# Designing a nanobody against MamA

The target is magnetosome protein MamA from Paramagnetospirillum magneticum.

Target sequence: MSSKPSDILDEVTLYAHYGLSVAKKLGMNMVDAFRAAFSVNDDIRQVYYRDKGISHAKAGRYSQAVMLLEQVYDADAFDVDVALHLGIAYVKTGAVDRGTELLERSLADAPDNVKVATVLGLTYVQVQKYDLAVPLLIKVAEANPINFNVRFRLGVALDNLGRFDEAIDSFKIALGLRPNEGKVHRAIAFSYEQMGRHEEALPHFKKANELDEGASV

Starting nanobody, numbered sequentially along the chain: QVQLQESGGGLVQPGGSLRLSCAASGFDFSDSNLSWVRQAPGEGREWVSDILAGGNVTFYADSVKGRFTIARDNVKNTLYLLMDSLKSDDTAVYYCARVDQDDDDDWEPKYDHWGQGTQVTVSS

A model of the two together, with the target as the first chain:
Amino acid sequence: MSSKPSDILDEVTLYAHYGLSVAKKLGMNMVDAFRAAFSVNDDIRQVYYRDKGISHAKAGRYSQAVMLLEQVYDADAFDVDVALHLGIAYVKTGAVDRGTELLERSLADAPDNVKVATVLGLTYVQVQKYDLAVPLLIKVAEANPINFNVRFRLGVALDNLGRFDEAIDSFKIALGLRPNEGKVHRAIAFSYEQMGRHEEALPHFKKANELDEGASV
Amino acid sequence: QVQLQESGGGLVQPGGSLRLSCAASGFDFSDSNLSWVRQAPGEGREWVSDILAGGNVTFYADSVKGRFTIARDNVKNTLYLLMDSLKSDDTAVYYCARVDQDDDDDWEPKYDHWGQGTQVTVSS
């Protein structure tokens, strides 16, 4: 049930004890009773690890999520929900290449899954694969226009690709979602600066500084 | 406390029109982003439309573009959905919802408060 050796030993002991109990109730020989108990306990363990592993991932306990979800992940019987949360947990625990690969497979298996596309697109920004991020995040933004993180990260990706006008457009939508986010004003200002439009950058730098001072007071 | 209360649903024939209202209280309505989301029987929730706090930025699902109009009245703290050219596929419970503005790492859109919903039924 957990990563600790004592918990694993307790689990093995429980399965053996359950098998003996089943054999007594049903009059089964010990080999058949053990197989039945092990099969039932294995199915229960799979469901438990799946549900608890996903719960850990949603709660931000990524190391615990990896530990459980690795034990239920099956490349041949692909479960998109397991793969998605394990992929997120890999990225968050520093196994970025493994996480990215798993998320890419998840999208290939479920191309219309907006949740998978969102996670993969944001992961591509995190790993600085901006040219792969942009088309996914555009698709995601069409399906869910009010996601601040998607709009902001899309702008970041576009800015890093030198597509500054498009970046500013995406940042302005993000600013409409959260008007008092100093980081968005700063991002708009940096994009204007890259274009040599210094006079348009200045009010955004000023607003960002005002918001930072108000937040720290 | 935050309250959202939908009204204006009902039974209507195909091609008909309805106006949904969502009365809001207990929060700064004019600074909030708001959405309409619907749920047909036996289906998951489906996003319909958004309106941002500034009032001039709106988004629509492809299934309702050109037929539905979202609007807000920041004086009355009321969100509207004007539905025209209704189809049987528009039959659902319609919810208004407040967008959760608080998570930079959230890869899913979140709504932190929902109304109780109003039933729209389109049938002959």
């Amino acid at each position: 049930m957990s990563s600790k050796p004592s918990d694993i030993l307790d689990e093995v002991t429980l399965y053996a004890h359950y098998g003996l109990s089943v054999a007594k109730k049903l009059g089964m020989n010990m080999v058949d009773a053990f197989r039945a108990a092990f099969s039932v306990n294995d199915d229960i363990r799979q469901v438990y690890y799946r549900d608890k592993g996903i719960s850990h991932a949603k709660a931000g306990r990524y190391s615990q999520a990896v530990m459980l979800l690795e034990q239920v992940y099956d490349a041949d019987a692909f479960d998109v929900d397991v793969a998605l949360h394990l992929g997120i947990a890999y990225v968050k625990t520093g196994a970025v290449d493994r996480g990215t690969e798993l998320l890419e497979r998840s999208l290939a298996d479920a191309p219309d899954n907006v949740k998978v596309a969102t996670v993969l697109g944001l992961t591509y920004v995190q790993v600085q694969k901006y040219d792969l991020a942009v088309p996914l995040l555009i698709k995601v933004a069409e399906a869910n226009p009010i996601n601040f993180n998607v709009r902001f990260r899309l702008g970041v990706a576009l800015d890093n690709l030198g597509r500054f006008d498009e970046a500013i457009d995406s940042f302005k939508i993000a600013l409409g979602l959260r008007p008092n986010e100093g980081k968005v004003h700063r991002a708009i200002a940096f994009s204007y600066e890259q274009m040599g439009r210094h006079e348009e950058a200045l009010p955004h730098f000023k607003k960002a500084n005002e918001l930072d001072e108000g937040a720290s007071v | 406390q935050v309250q959202l209360q939908e009204s204006g649903g009902g039974l209507v024939q195909p091609g008909g029109s309805l106006r949904l209202s969502c009365a809001a209280s207990g929060f700064d309505f004019s600074d909030s982003n708001l959405s309409w989301v619907r749920q047909a029987p036996g289906e998951g929730r489906e996003w319909v439309s958004d309106i941002l706090a500034g009032g001039n930025v709106t988004f629509y699902a492809d299934s309702v573009k050109g037929r539905f109009t979202i609007a807000r009245d920041n004086v009355k703290n009321t969100l509207y959905l004007l539905m025209d050219s209704l189809k049987s596929d528009d039959t659902a419970v319609y919810y208004c919802a407040r967008v959760d503005q608080d998570d930079d790492d959230d890869w899913e859109p979140k709504y932190d408060h929902w109304g109780q919903g109003t039933q729209v039924t389109v049938s002959s």

Every structure and outcome here is a computer prediction of binding, with nothing measured at the bench.

## Positions 33, 53 and 107 in the three CDR loops

What happens when the nanobody has arginine in place of Ala53, in CDR2, and leucine in place of Trp107, in CDR3?

Prediction: The modelled interaction gets much stronger. The starting design has no reliable placement on MamA, whereas here Arg53 hydrogen-bonds to the backbone of target Gly176 and rests against target Pro179, while Leu107 leans on target Lys115. Neither change can be credited alone. Both carry forward in the new parent, the best design so far and the basis of the next mutant.

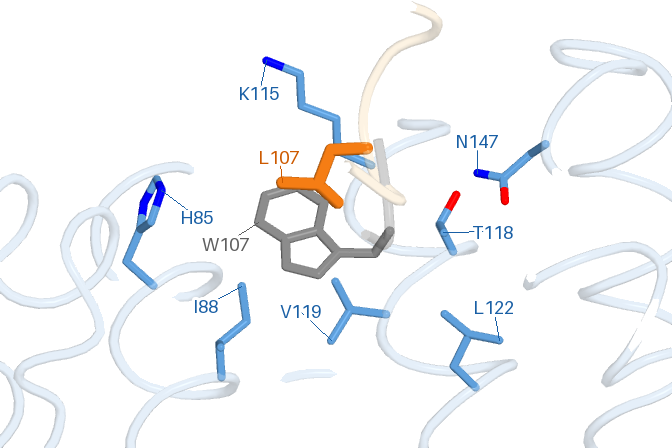
Leucine in place of Trp107 near target Lys115, Thr118 and Val119, with the old side chain gray, the new one orange and target residues blue. Dashes in these pictures mark polar contacts in a single prediction; the description keeps to bonds found in a majority of the models.

What if only CDR3 goes back, with tryptophan in place of Leu107?

Prediction: This is expected to destabilize the complex, so leucine stays. The large ring trades target Lys115 for Ile88, Lys92, Val119 and Leu122. Nearby, binder Asp106 gains a salt bridge to target Lys92, but binder Asp104 loses one to target Arg178. Accommodating the ring may shift the loop at a net cost.

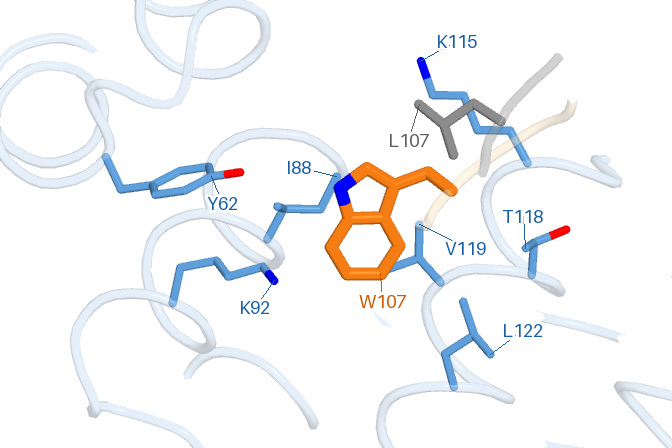
Tryptophan in place of Leu107, with target Ile88, Lys92, Val119 and Leu122.

How does CDR1 respond to valine in place of Asn33?

Prediction: The modelled interaction gets slightly stronger, and Val33 joins the parent. Asparagine only grazes target Gly176 and Leu177, while valine settles against Leu177. A small nonpolar side chain probably suits that leucine better than a polar amide does.

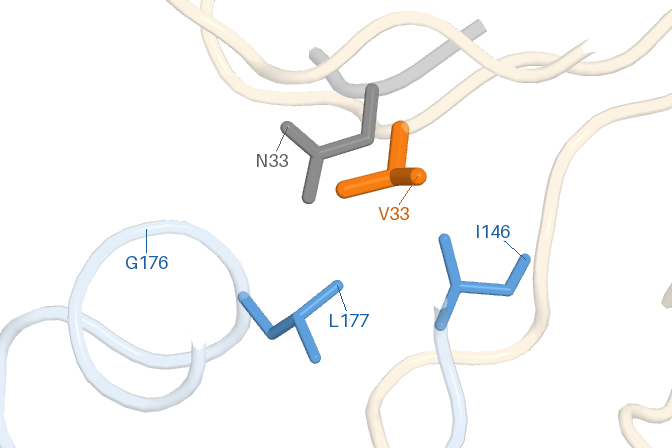
Valine in place of Asn33, with target Ile146, Gly176 and Leu177.

What comes of tryptophan in place of Arg53, in CDR2?

Prediction: The modelled interaction weakens, and the parent keeps arginine. Both side chains lie against target Pro179. Tryptophan also touches target Gly176 and hydrogen-bonds to the backbone there and at Leu175. Several contacts appear in CDR3, but binder Phe59 leaves target Ile173. That loss, or the missing positive charge, may outweigh the gains.

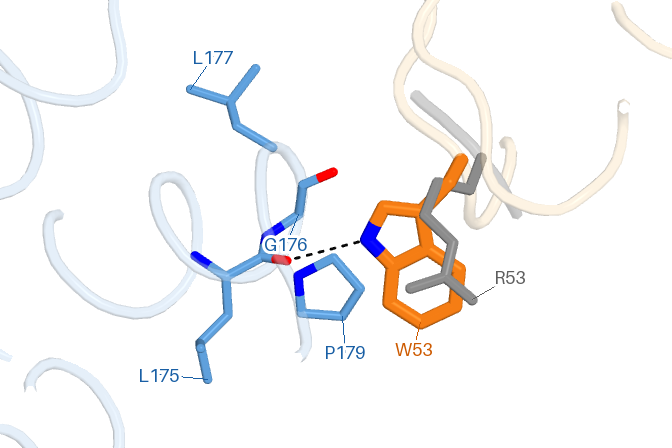
Tryptophan in place of Arg53, with target Leu175, Gly176 and Pro179.

## Along CDR3

Does it matter if the binder has glutamate in place of Asp103?

Prediction: The modelled interaction stays about the same, and Asp103 remains. Either residue reaches target Arg178 through a backbone hydrogen bond, which plausibly makes side-chain length unimportant. Binder Val33, Arg53 and Gln101 lose contacts without an evident cost.

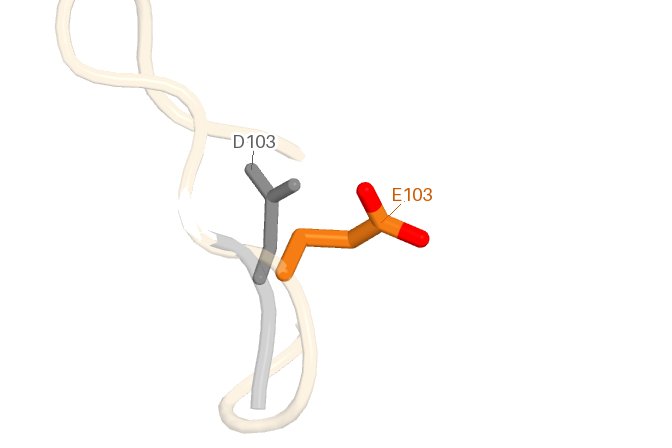
Glutamate in place of Asp103, with no target residue near enough to show.

What about glutamate in place of Gln101?

Prediction: The computed stability of the complex is essentially unchanged, so the parent stands. The backbone hydrogen bond to target Arg178 persists, and the added negative charge finds no salt bridge. Putting an acid near an arginine does not ensure that they pair.

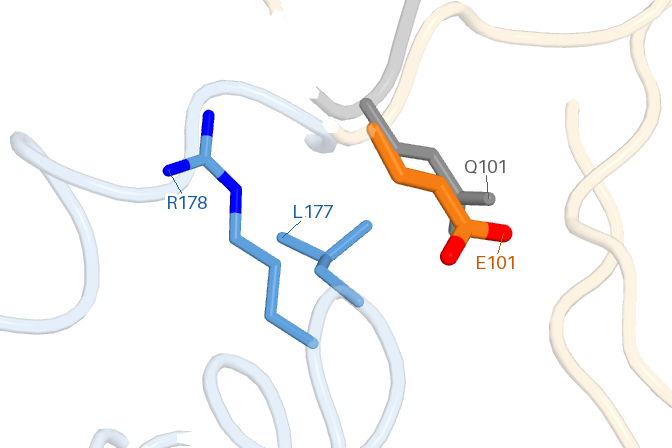
Glutamate in place of Gln101, beside target Leu177 and Arg178.

How does a mutant fare with serine in place of Leu107 and tyrosine in place of Glu108?

Prediction: The pair is predicted to destabilize the complex and is dropped. Leucine's contact with target Val119 gives way to a backbone hydrogen bond to target Asn144. Glu108 only brushes target Lys115, and tyrosine sits just as lightly by Val114 and Asn144. Binder Val33 and Gln101 also lose contacts. Reduced nonpolar packing is a plausible cause, though the two changes cannot be separated.

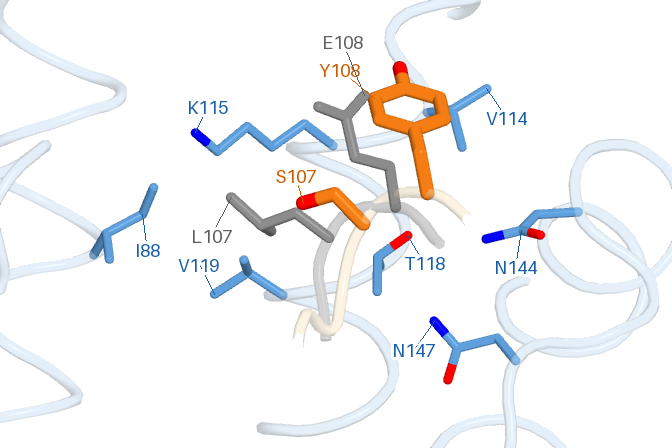
Serine in place of Leu107 and tyrosine in place of Glu108, with target Val114, Lys115, Val119 and Asn144.

## Around target Leu177 and Lys115

What follows from tryptophan in place of both Leu52, in CDR2, and Glu108, in CDR3?

Prediction: The modelled interaction gets far weaker, and neither change is kept. In the parent, Leu52 fits against target Gly176 and Leu177, while Glu108 skims target Lys115. The mutant has no dependable bound arrangement to inspect. Crowding at position 52 is a reasonable guess, but either ring could be responsible.

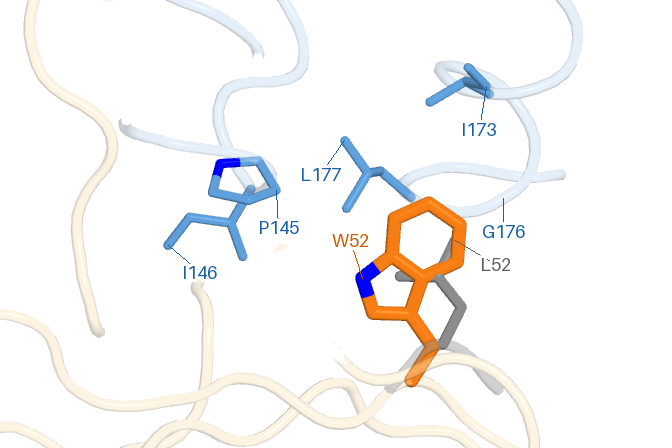
Tryptophan in place of Leu52, with target Ile173, Gly176 and Leu177.

What does leucine in place of Gln101 do in CDR3?

Prediction: It is predicted to stabilize the complex, and this mutant becomes the parent. Leucine preserves the backbone hydrogen bond to target Arg178 and adds contact with target Leu177. Since glutamine and glutamate behave alike here, the gain likely comes from bringing two nonpolar side chains together.

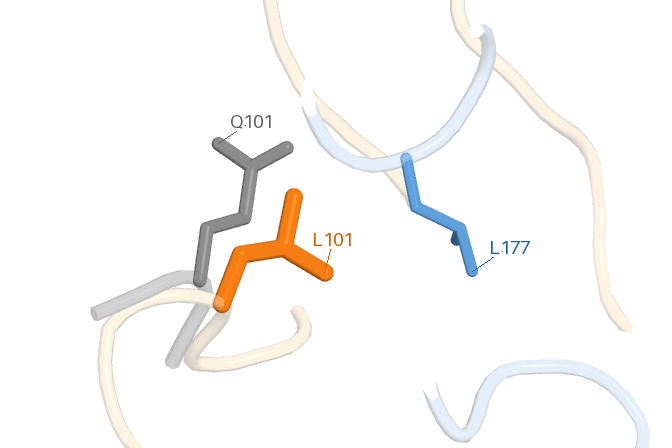
Leucine in place of Gln101, next to target Leu177.

And phenylalanine in place of Val33, in CDR1?

Prediction: This change is expected to destabilize the complex severely, so valine stays. In this parent Val33 makes only glancing contact with target Gly176 and Leu177, yet with phenylalanine the nanobody can no longer be placed with any certainty. The space probably admits asparagine or valine but not an aromatic ring.

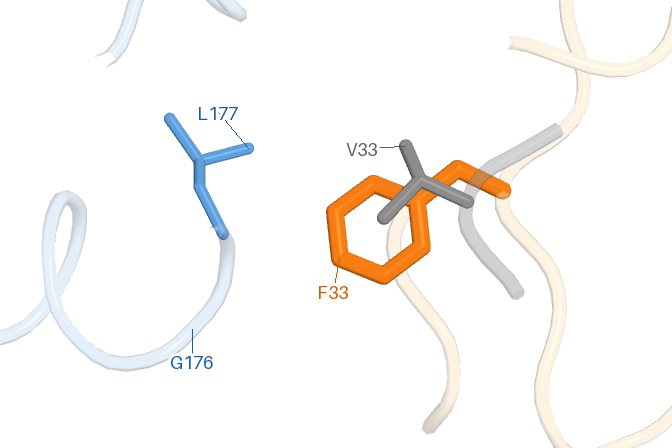
Phenylalanine in place of Val33, near target Gly176 and Leu177.

What if CDR3 carries arginine in place of Leu101 and tyrosine in place of Glu108?

Prediction: The modelled interaction becomes much weaker, and both changes are discarded. Position 101 loses its contact with target Leu177 and its backbone hydrogen bond, scarcely reaching target Arg178. Tyrosine rests on target Lys115 but cannot replace the salt bridge that Glu108 makes there in this parent. Repulsion between the arginines and the lost charge pair could each contribute.

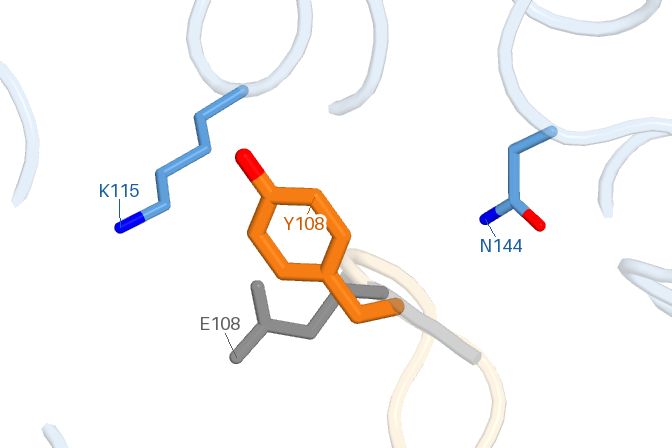
Tyrosine in place of Glu108, with target Lys115 and Asn144.

With Val33 and Leu101 now present, how does tryptophan in place of Leu107 fare?

Prediction: Again the modelled interaction weakens, and Leu107 is retained. Tryptophan keeps leucine's contact with target Lys115 and spreads over Ile88, Lys92, Thr118 and Val119, but binder Leu101 comes off target Leu177. In both parents the ring costs a contact elsewhere in CDR3, suggesting that it compromises the fit of the whole loop.

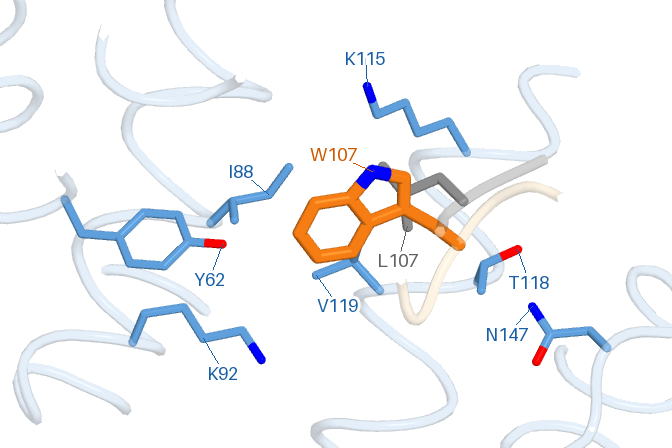
Tryptophan in place of Leu107, with target Ile88, Lys92, Lys115, Thr118 and Val119.

## CDR2, CDR3 and the target's loops

What is the effect of histidine in place of Arg53, in CDR2?

Prediction: Histidine is predicted to destabilize the complex and is not adopted. Like arginine, it hydrogen-bonds to the backbone of target Gly176 and Leu177 and meets Pro179. However, binder Phe59 loses target Ile146, and binder Pro109 loses target Asn144. The shorter, mostly neutral side chain may make these bonds only by shifting the nanobody.

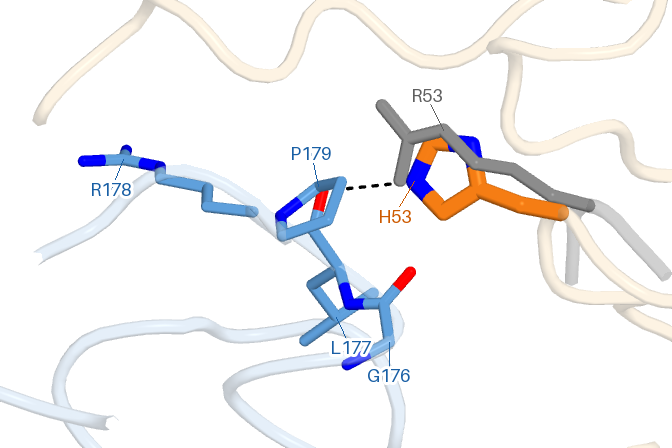
Histidine in place of Arg53, with target Gly176, Leu177 and Pro179.

How does CDR3 take glutamine in place of Asp104?

Prediction: The modelled interaction holds roughly level, and the parent keeps Asp104. The salt bridge to target Arg178 disappears, while glutamine lies against target Phe148 and binder Asp105 gains a backbone hydrogen bond to target Asn147. The gains and losses may simply cancel.

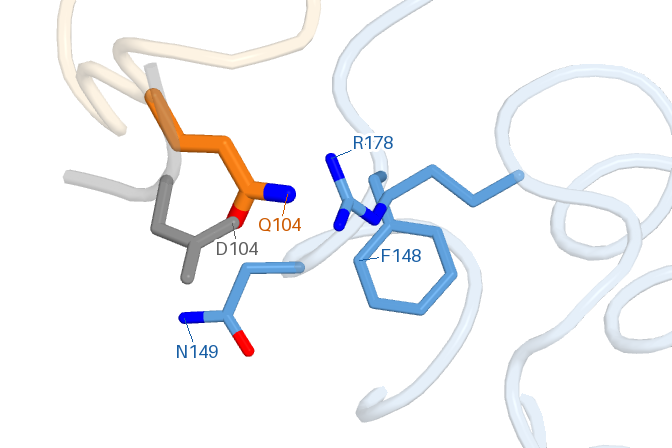
Glutamine in place of Asp104, with target Phe148, Asn149 and Arg178.

What happens with isoleucine in place of Asp50, in CDR2?

Prediction: The modelled interaction gets weaker, so aspartate remains. Isoleucine keeps the contact with target Ile146 and adds Pro145, but binder Leu101 loses its hold on both target Leu177 and Arg178. A nonpolar match that looks sensible locally seems to disturb a more valuable one.

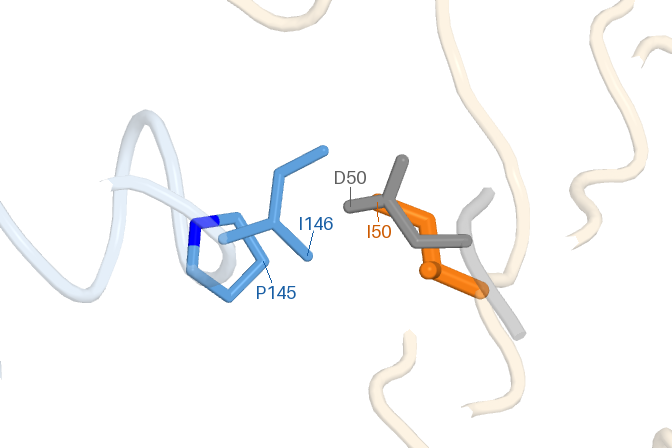
Isoleucine in place of Asp50, beside target Pro145 and Ile146.

In the same loop, what about leucine in place of Arg53?

Prediction: The change is expected to destabilize the complex and is set aside. Leucine still touches target Pro179, but its side chain cannot hydrogen-bond to the backbone of Gly176 and Leu177. These target residues end a helix, where exposed carbonyls tend to welcome positive charge. That could explain why arginine outdoes leucine, histidine and tryptophan alike.

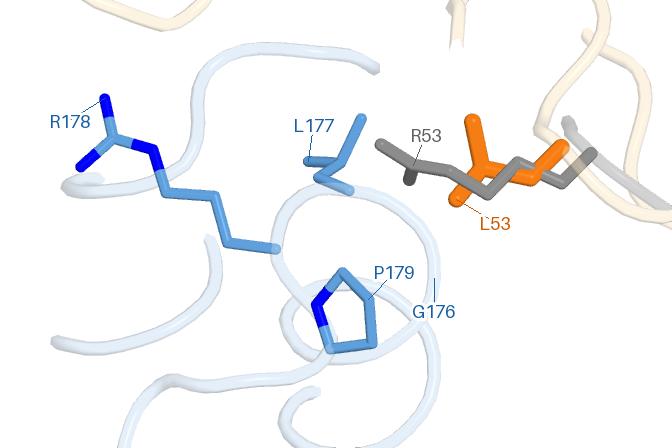
Leucine in place of Arg53, with target Gly176, Leu177 and Pro179.

What results from arginine in place of Gly54 and isoleucine in place of Val57, in CDR2, plus alanine in place of Asp106, in CDR3?

Prediction: Together they are predicted to stabilize the complex, and all three are kept. Ile57 reaches target Ile173, whereas valine has no lasting contact. Position 54 has no steady partner before or after, and position 106 retains its backbone hydrogen bond to target Asn147. The new nonpolar contact is a plausible contributor, but no mutant isolates it.

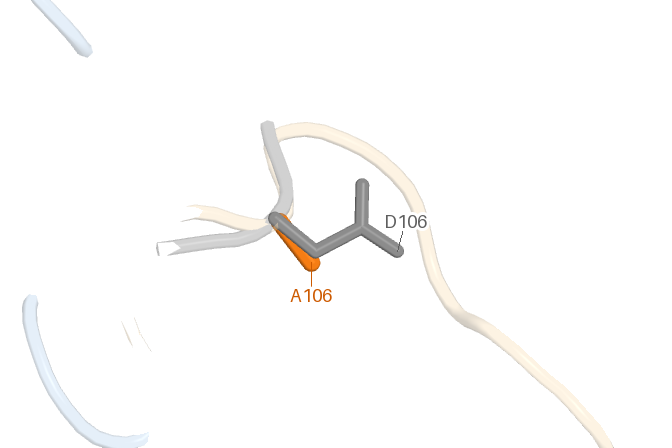
Alanine in place of Asp106, with no target residue close enough to appear.

## The whole interface

This last mutant is the best design overall, with a confidently modelled interface and a far stronger predicted interaction than the start. It carries Val33, Arg53, Arg54, Ile57, Leu101, Ala106 and Leu107.

Final nanobody: QVQLQESGGGLVQPGGSLRLSCAASGFDFSDSVLSWVRQAPGEGREWVSDILRRGNITFYADSVKGRFTIARDNVKNTLYLLMDSLKSDDTAVYYCARVDLDDDDALEPKYDHWGQGTQVTVSS

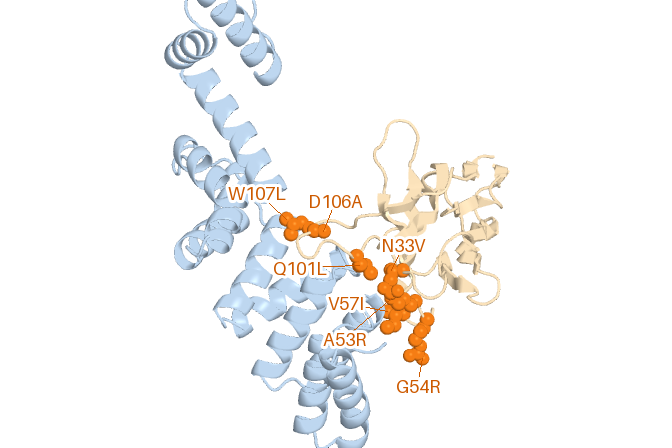
The final complex, with the target pale blue, the binder pale orange and side chains that differ from the start as orange spheres.

The predictions favor a binder that surrounds target Leu177 with modest nonpolar side chains: Val33, Leu52 and Leu101. Beside them, they favor arginine at binder position 53, bonding to the target backbone at Gly176 and Leu177. Binder Trp47, Asp50, Ile57, Phe59 and Val99 cover the patch formed by target Pro145, Ile146 and Ile173, though only Asp50 is tested alone, and it fares better than isoleucine.

In CDR3, the predictions favor leucine at 107 against target Lys115, Thr118 and Val119. Binder Glu108 pairs with that lysine and seems worth keeping, although it is never changed by itself. Binder positions 103 and 104 tolerate the polar replacements tried.

The changes to avoid, on these predictions, are aromatic rings at binder positions 33, 53 and 107, and possibly at 52 and 108. Extra contact at one position is also suspect whenever it pulls the nanobody away from target Leu177 and Arg178.